Scientist: The target is 3-oxoacyl-[acyl-carrier-protein] reductase from Acetobacteraceae, possibly just one domain: MNQKYVALVTGANRGIGYSIAKQLIAAGIDVIGTYYTNEAEAQAAKTALSTDTAKLRMLKLDISDYTTFATFTA

The starting antibody Fv, numbered sequentially along each chain, is: VH: EVQLVESGGGLVQPGGSLRLSCAASGFSLNDDDMHWVRQAPGKGLEWVASISLLMETISYADSVKGRFTISADTSKNTAYLQMNSLRAEDTAVYYCARDTMYVEGGIVTNFMAYWGQGTLVTVSS VL: DIQMTQSPSSLSASVGDRVTITCRASQSVDNLLAWYQQKPGKAPKLLIYSASNLESGVPSRFSGSRSGTDFTLTISSLQPEDFATYYCQQEFVDPLTFGQGTKVEIK

Folding the sequences together gives this model.
């Protein structure tokens, strides 16, 4: 991988987020997806969607620990 | 408070080995990108190695490939640099650094926001 | 590899002066460019990320800009504590590369 930025997709473990992550991966874009509690569903998404040329990686968004993440900015 | 503390530096003969440690506190090494950056006396900054636990990647500068190994032990909250076959040109202060994730417009970028104090490695006969 | 070329290598300026340091990438790095400040005997400190964004806690007299592959760090009114060496660094592709540094001395 020759670049250091990736797309962020919230709720990528299911639903609309999963579909967005799938489309980005198919376009060759690496994706960091978030999930809240369902780790098994997140790992299934990682395995199902990742390819040789683009990867999905899942980051748990823990509301109790959200103060430790970098600030999201517009 | 986020802190990184390097240790393991010292004087070593050419051909020798050292293992540097980077102990993290104030955050847990789970999905962070960690780097080693060195600075020879009176010289500029040179990137050495990176590990991304989230992206599951490791990379090295050409000058150290095959001789240095970066690793992390999340249970000890510590990153490591194993340095083998040391040469005089490896003499430097070695810093560990941690990325912060910055998010703008749905794009994640990473920049080295946290640095340790550095540990000196001297390779001399 | 992407070479980062800084200019000048050193400069002397007075307190209150506007200081400009430039960094040119040998090919596109998008805006994945950082500026660091380093004082003698200390670790580098992140000042600017993504070419133009000020890191938390950094004084507003620091700013960054980009024109293509040319990047500029500006200190609008130099203060005594700004005596340091400044580095640019691209984080677009491996190997990560730094400029050679610009030493800012106060007259």
């Amino acid at each position: 991988m020759n670049q250091k930025y990736v797309a962020l997709v919230t709720g990528a473990n299911r639903g609309i987020g999963y579909s967005i992550a799938k489309q980005l991966i198919a376009a060759g874009i690496d994706v960091i997806g978030t999930y809240y509690t369902n780790e098994a569903e997140a790992q299934a998404a990682k395995t199902a969607l990742s390819t040789d040329t683009a990867k999905l990686r899942m980051l748990k968004l823990d509301i109790s620990d959200y103060t430790t993440f970098a600030t999201f900015t517009a | 408070e986020v802190q990184l503390v390097e240790s393991g530096g010292g004087l070593v003969q050419p051909g020798g080995s050292l293992r540097l440690s980077c102990a993290a506190s104030g955050f847990s090494l789970n999905d962070d990108d960690m780097h080693w950056v060195r600075q020879a006396p009176g010289k500029g900054l040179e990137w050495v190695a990176s590990i991304s636990l989230l992206m599951e990647t490791i990379s090295y500068a050409d000058s150290v490939k095959g001789r240095f190994t970066i690793s992390a032990d999340t249970s000890k909250n510590t990153a490591y640099l194993q340095m083998n076959s040391l040469r005089a040109e490896d003499t430097a202060v070695y810093y560990c650094a941690r990325d912060t994730m910055y998010v703008e417009g749905g794009i994640v970028t990473n920049f080295m926001a946290y640095w340790g104090q550095g540990t000196l490695v001297t390779v001399s006969s | 590899d992407i070479q980062m070329t800084q200019s000048p290598s050193s400069l002397s300026a007075s307190v209150g002066d506007r200081v400009t340091i430039t960094c040119r990438a040998s090919q596109s790095v998008d805006n994945l460019l950082a500026w660091y400040q380093q004082k003698p005997g200390k670790a580098p400190k992140l000042l600017i990320y993504s070419a133009s964004n000020l890191e938390s806690g950094v004084p507003s007299r620091f700013s960054g800009s980009r024109s293509g592959t040319d990047f500029t760090l500006t200190i609008s009114s130099l203060q005594p504590e700004d005596f340091a060496t400044y580095y640019c660094q691209q984080e677009f592709v491996d190997p990560l590369t730094f400029g050679q540094g610009t030493k800012v001395e106060i007259k």

How does it sit?

Colleague: Every structure and outcome here is computed, with no binding measured. In CDR-H3, heavy-chain Gly106 and Val108 pair backbone to backbone with target strand residues Leu8 and Val6. Heavy-chain Leu54 and Met55 rest against target Ile32 and Arg57, while heavy-chain Glu56 forms salt bridges with target Lys46 and Arg57. The light chain meets target Gln3 through Tyr5.

Scientist: Does heavy-chain L54H+I107V hold the target more firmly than this parent?

Colleague: No, less firmly, by prediction. Heavy-chain Leu54 lies against target Ile32, and heavy-chain Ile107 against target Tyr5. The variant has no reliable pose, so poorer hydrophobic packing is only a guess.

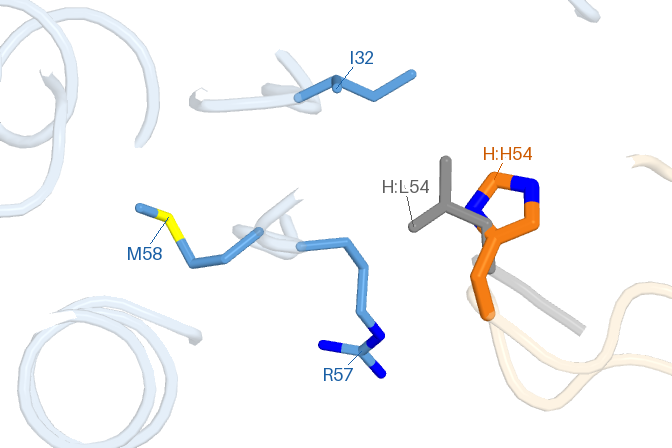
Heavy-chain L54H is overlaid on the parent's pose near target Ile32, Arg57 and Met58, with the old side chain gray, the new orange and the target blue. In every panel, a dashed line is a polar contact in that particular model; the text goes by what most predictions agree on, which may be fewer bonds.

Scientist: Is heavy-chain N110Q + light-chain Y49F a stronger or weaker binder?

Colleague: Neither, it is predicted about on par, so the parent stays. Light-chain framework position 49 gains contact with target Phe72, to no evident benefit. Heavy-chain 110 has no stable partner either way.

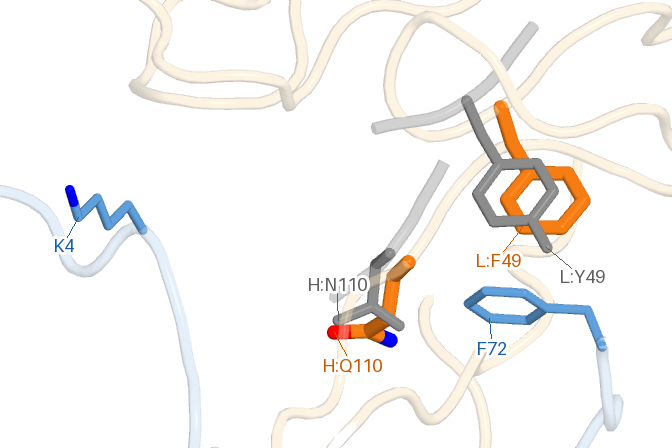
Light-chain Y49F and heavy-chain N110Q appear with target Lys4 and Phe72.

Scientist: Is heavy-chain V103N+G105T predicted to strengthen or weaken binding?

Colleague: Predicted to weaken it. The parent's valine touches target Leu8 and Phe72, and its glycine grazes target Thr73. Asparagine may suit that greasy patch poorly, but the variant's placement is uncertain and either mutation could be responsible.

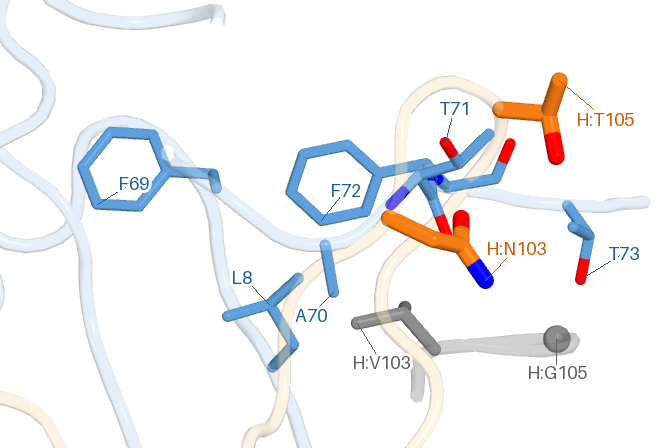
Heavy-chain V103N+G105T is overlaid on the parent's pose near target Leu8, Phe72 and Thr73.

Scientist: I'm curious whether heavy-chain L29I+D32N+D33E + light-chain Y49F holds more firmly.

Colleague: Yes, more firmly in the model, and it becomes the parent. In CDR-H1, two previously idle positions engage: heavy-chain Asn32 hydrogen-bonds to the backbone of target Thr68, and heavy-chain Glu33 forms a salt bridge with target Lys4. Asparagine can donate a hydrogen bond where aspartate cannot, and glutamate reaches farther. Light-chain Phe49 meets target Phe72, while heavy-chain Ile29 makes no lasting contact. Heavy-chain Val103 gains a backbone bond to target Ala70, though heavy-chain Leu54 loses its bond to target Arg57. No single mutation can take the credit.

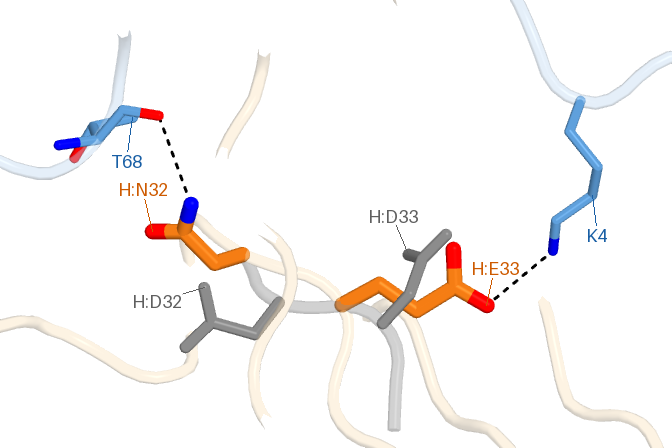
Heavy-chain D32N+D33E appears with target Lys4 and Thr68.

Scientist: Is heavy-chain D31A + light-chain N31D stronger or weaker?

Colleague: Neither, by prediction, and it is not kept. Alanine removes a negative charge near target Asp65 but gives up most of the contact with target Leu59, effects that may cancel. The new light-chain aspartate only brushes target Tyr5.

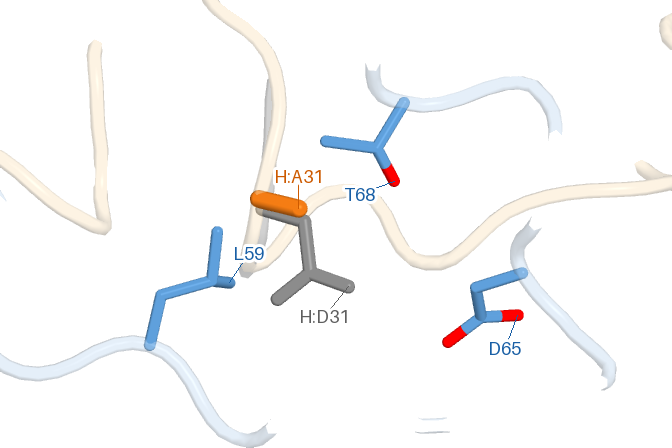
Heavy-chain D31A appears with target Leu59, Asp65 and Thr68.

Scientist: Does heavy-chain Y102F + light-chain V93P strengthen or weaken binding?

Colleague: It is predicted to weaken it greatly. In the parent, the tyrosine contacts target Ala70 and the valine target Asn2. Proline might constrain CDR-L3, but without a dependable pose, contacts cannot explain the drop.

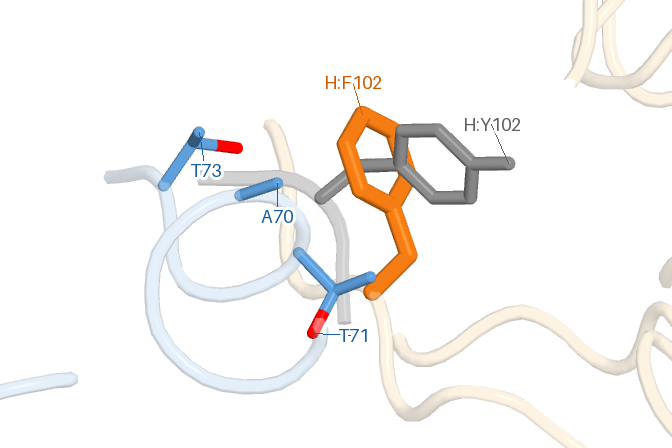
Heavy-chain Y102F appears with target Ala70, Thr71 and Thr73.

Scientist: Does heavy-chain V108L + light-chain F49L grip more firmly?

Colleague: No, less firmly in the prediction. Heavy-chain Leu108 keeps its strand pairing and also reaches target Ile32. However, light-chain Leu49 loses target Phe72, and heavy-chain Asn32 lets go of target Thr68. Those losses may outweigh the added packing.

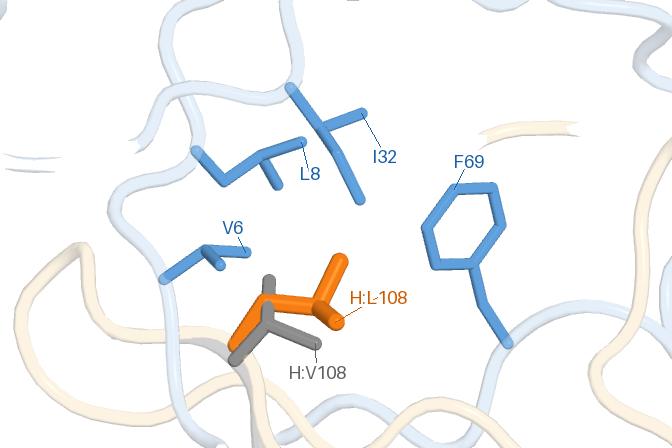
Heavy-chain V108L appears with target Val6, Leu8, Ile32 and Phe69.

Scientist: Is heavy-chain Y102F + light-chain E91R stronger or weaker?

Colleague: Stronger, as modelled, and it is the new parent. Lacking the hydroxyl, heavy-chain Phe102 touches target Phe72 as well as Ala70, plausibly suiting that nonpolar surface. Heavy-chain Val103 adds a backbone bond to target Phe72. Light-chain 91 loses its faint contact with target Lys4, and heavy-chain Glu33 its salt bridge. Since Y102F also appears in a much weaker variant, its companions seem to matter.

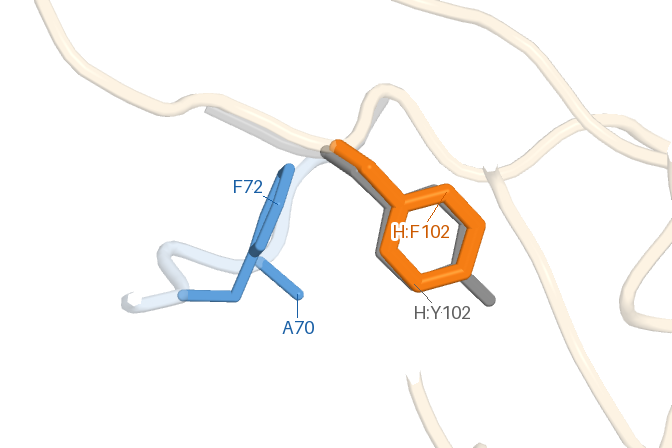
Heavy-chain Y102F appears with target Ala70 and Phe72.

Scientist: Does heavy-chain N32S+L54F+T57V + light-chain N53Y strengthen or weaken binding?

Colleague: Predicted binding falls sharply. The replaced residues contact, respectively, target Thr68, the patch around Ile32, Met1 and Phe72. Serine may be too short or the rings too bulky, but no trustworthy pose emerges to tell us.

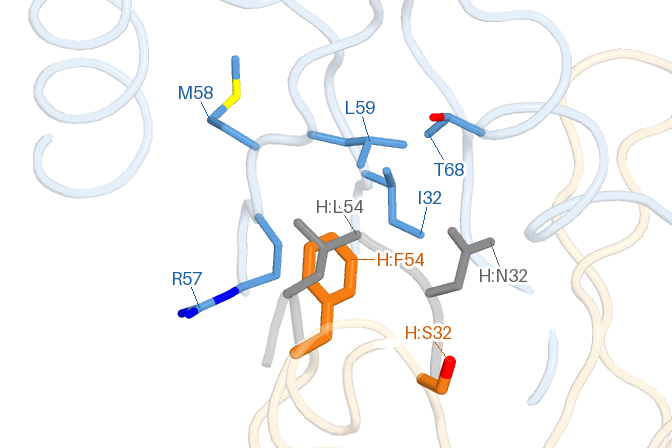
Heavy-chain N32S+L54F appears with target Ile32, Arg57, Leu59 and Thr68.

Scientist: Would heavy-chain D31E + light-chain L32S leave the target more firmly bound?

Colleague: No, the computed hold is looser. Glutamate still touches target Leu59 and keeps a like charge near target Asp65. The small serine loses leucine's contact with target Lys4. Heavy-chain Asn32 and Val103 also lose their bonds to target Thr68 and Ala70, which may contribute.

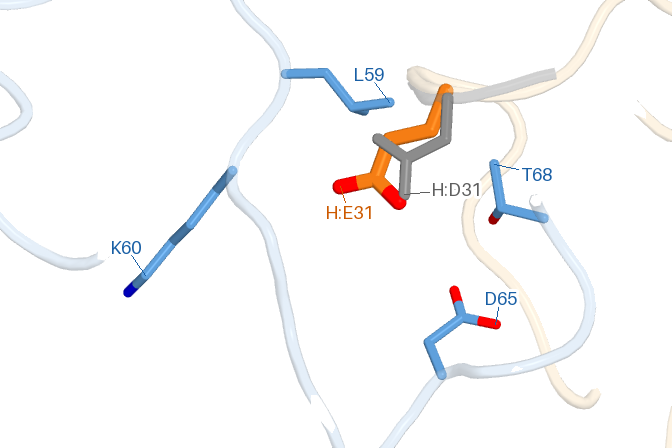
Heavy-chain D31E appears with target Leu59, Lys60 and Asp65.

Scientist: Is heavy-chain D31K + light-chain F92E stronger or weaker?

Colleague: About level in the prediction, so the parent stays. Lysine forms a salt bridge with target Asp65 and a hydrogen bond to the backbone of target Lys60. Meanwhile, glutamate only skims target Lys4, where phenylalanine sits snugly. A gain on one chain may offset a loss on the other.

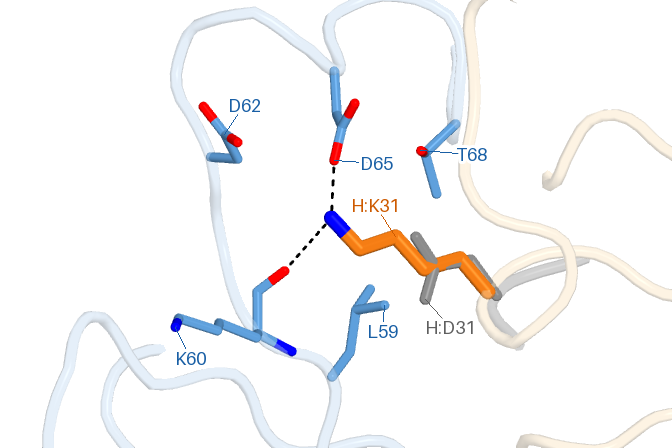
Heavy-chain D31K appears with target Leu59, Lys60 and Asp65.

Scientist: Does heavy-chain N110Q + light-chain V93P strengthen or weaken binding?

Colleague: It is predicted to strengthen it, and both mutations carry forward. The longer glutamine reaches target Met1, whereas asparagine has no regular partner. Light-chain 93 stays off the target, but neighbouring Phe92 gains target Asn2, perhaps because proline shapes the loop. Heavy-chain Asn32 adds a hydrogen bond to target Thr68. Both mutations appear earlier without a gain, suggesting that context matters.

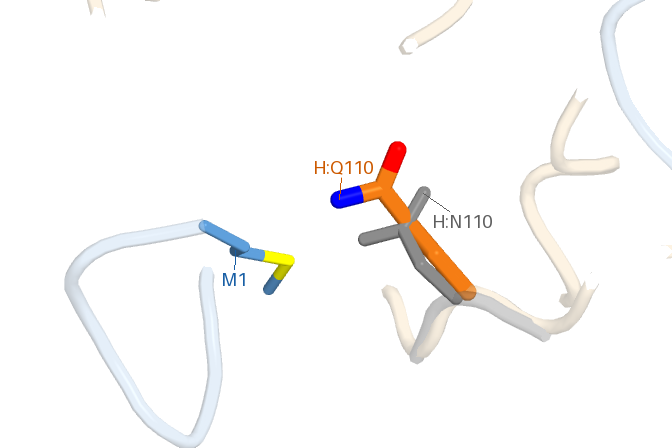
Heavy-chain N110Q appears with target Met1.

Scientist: Does light-chain L32R+F92Q hold more firmly?

Colleague: No, far less firmly, by prediction. Together, the parent's leucine and phenylalanine cover target Asn2 through Tyr5. Their replacements hydrogen-bond to the target's Lys4 backbone and Gln3 but cover less, and heavy-chain Ile107 and Thr109 lose target Tyr5. Polar bonds seem a poor substitute for that packing.

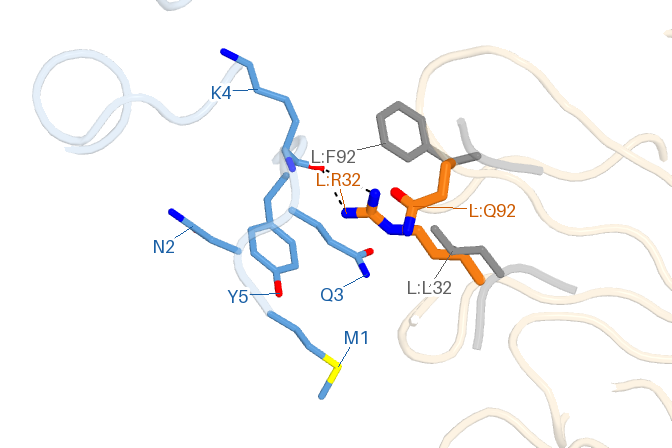
Light-chain L32R+F92Q appears with target Met1 through Tyr5.

Scientist: Is heavy-chain Y114L + light-chain F92R stronger or weaker?

Colleague: Much weaker, as modelled. Arginine bonds to the backbone of target Asn2 but loses the ring's contact with target Lys4, whose positive charge may repel it. Heavy-chain 114 loses a glancing contact with target Thr67, and heavy-chain Asn32 separates from target Thr68.

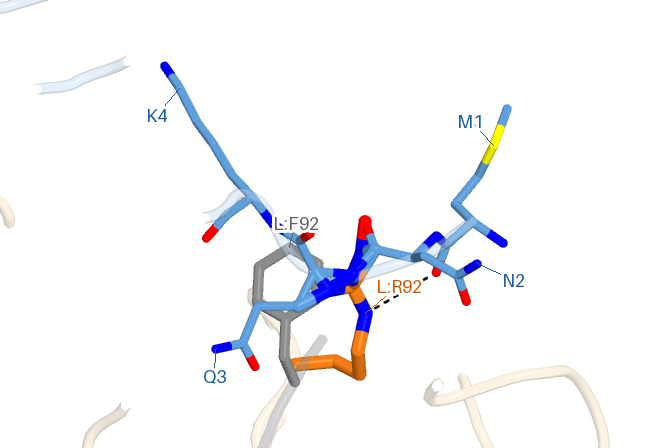
Light-chain F92R appears with target Met1 through Lys4.

Scientist: Does heavy-chain T57L+R98Y+F102H + light-chain F92W strengthen or weaken binding?

Colleague: It is expected to weaken it greatly. Heavy-chain Tyr98 loses arginine's hydrogen bonds to target Thr67, and heavy-chain His102 trades target Ala70 and Phe72 for Thr71. Light-chain Trp92 loses target Asn2, while heavy-chain Leu57 adds target Met1. Heavy-chain Asn32 switches its backbone partner from target Thr68 to Phe69, suggesting that this segment slips.

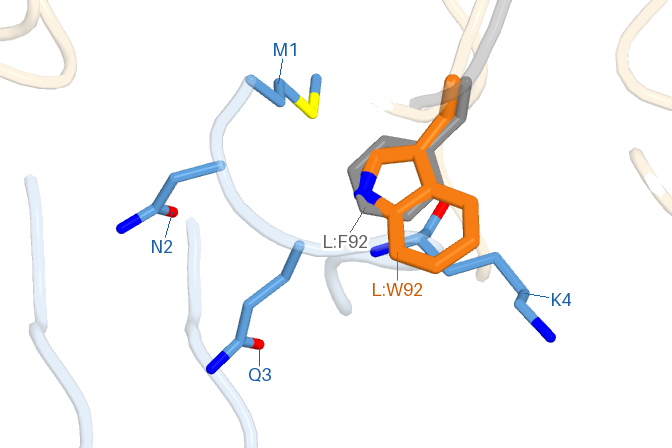
Light-chain F92W appears with target Met1 through Lys4.

Scientist: Which design comes out best overall?

Colleague: The one carrying heavy-chain L29I+D32N+D33E+Y102F+N110Q and light-chain Y49F+E91R+V93P. It is predicted to bind far better than the start, with a confidently modelled interface. Its sequence is: VH: EVQLVESGGGLVQPGGSLRLSCAASGFSINDNEMHWVRQAPGKGLEWVASISLLMETISYADSVKGRFTISADTSKNTAYLQMNSLRAEDTAVYYCARDTMFVEGGIVTQFMAYWGQGTLVTVSS VL: DIQMTQSPSSLSASVGDRVTITCRASQSVDNLLAWYQQKPGKAPKLLIFSASNLESGVPSRFSGSRSGTDFTLTISSLQPEDFATYYCQQRFPDPLTFGQGTKVEIK

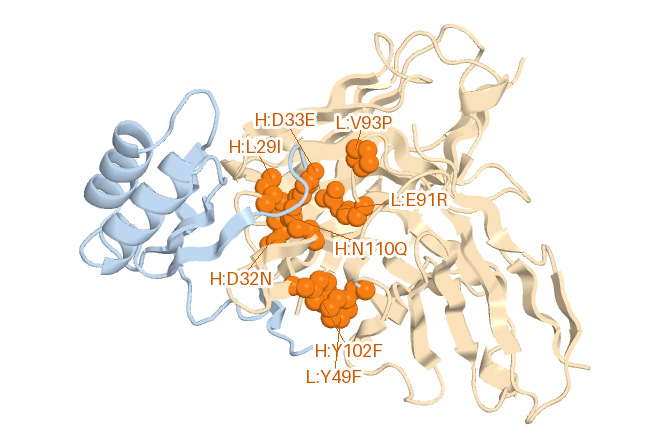
The final complex shows the target in pale blue, the binder in pale orange and the changed side chains as orange spheres.

Scientist: What does this target want from a binder?

Colleague: The predictions favor a CDR-H3 that pairs with the target's backbone at Val6 and Leu8 and along Thr68 to Phe72, with hydrophobic side chains at heavy-chain 101 to 103, 107 and 108. They favor phenylalanines at heavy-chain 102 and light-chain 49 around target Phe72, and hydrogen-bonding heavy-chain Asn32 and Arg98 at target Thr68 and Thr67. Nonpolar light-chain Leu32 and Phe92 cover the target's N-terminal stretch, and heavy-chain Gln110 reaches its tip. Heavy-chain Leu54 and acidic Glu56 complement the patch around target Arg57, while heavy-chain 31 appears tolerant.

They argue against trading packing for polar side chains, and against disturbing heavy-chain Asn32, whose bond to the target's Thr68 backbone is lost in every weaker variant with a reliable pose. Because the mutations come in groups, each preference remains an inference.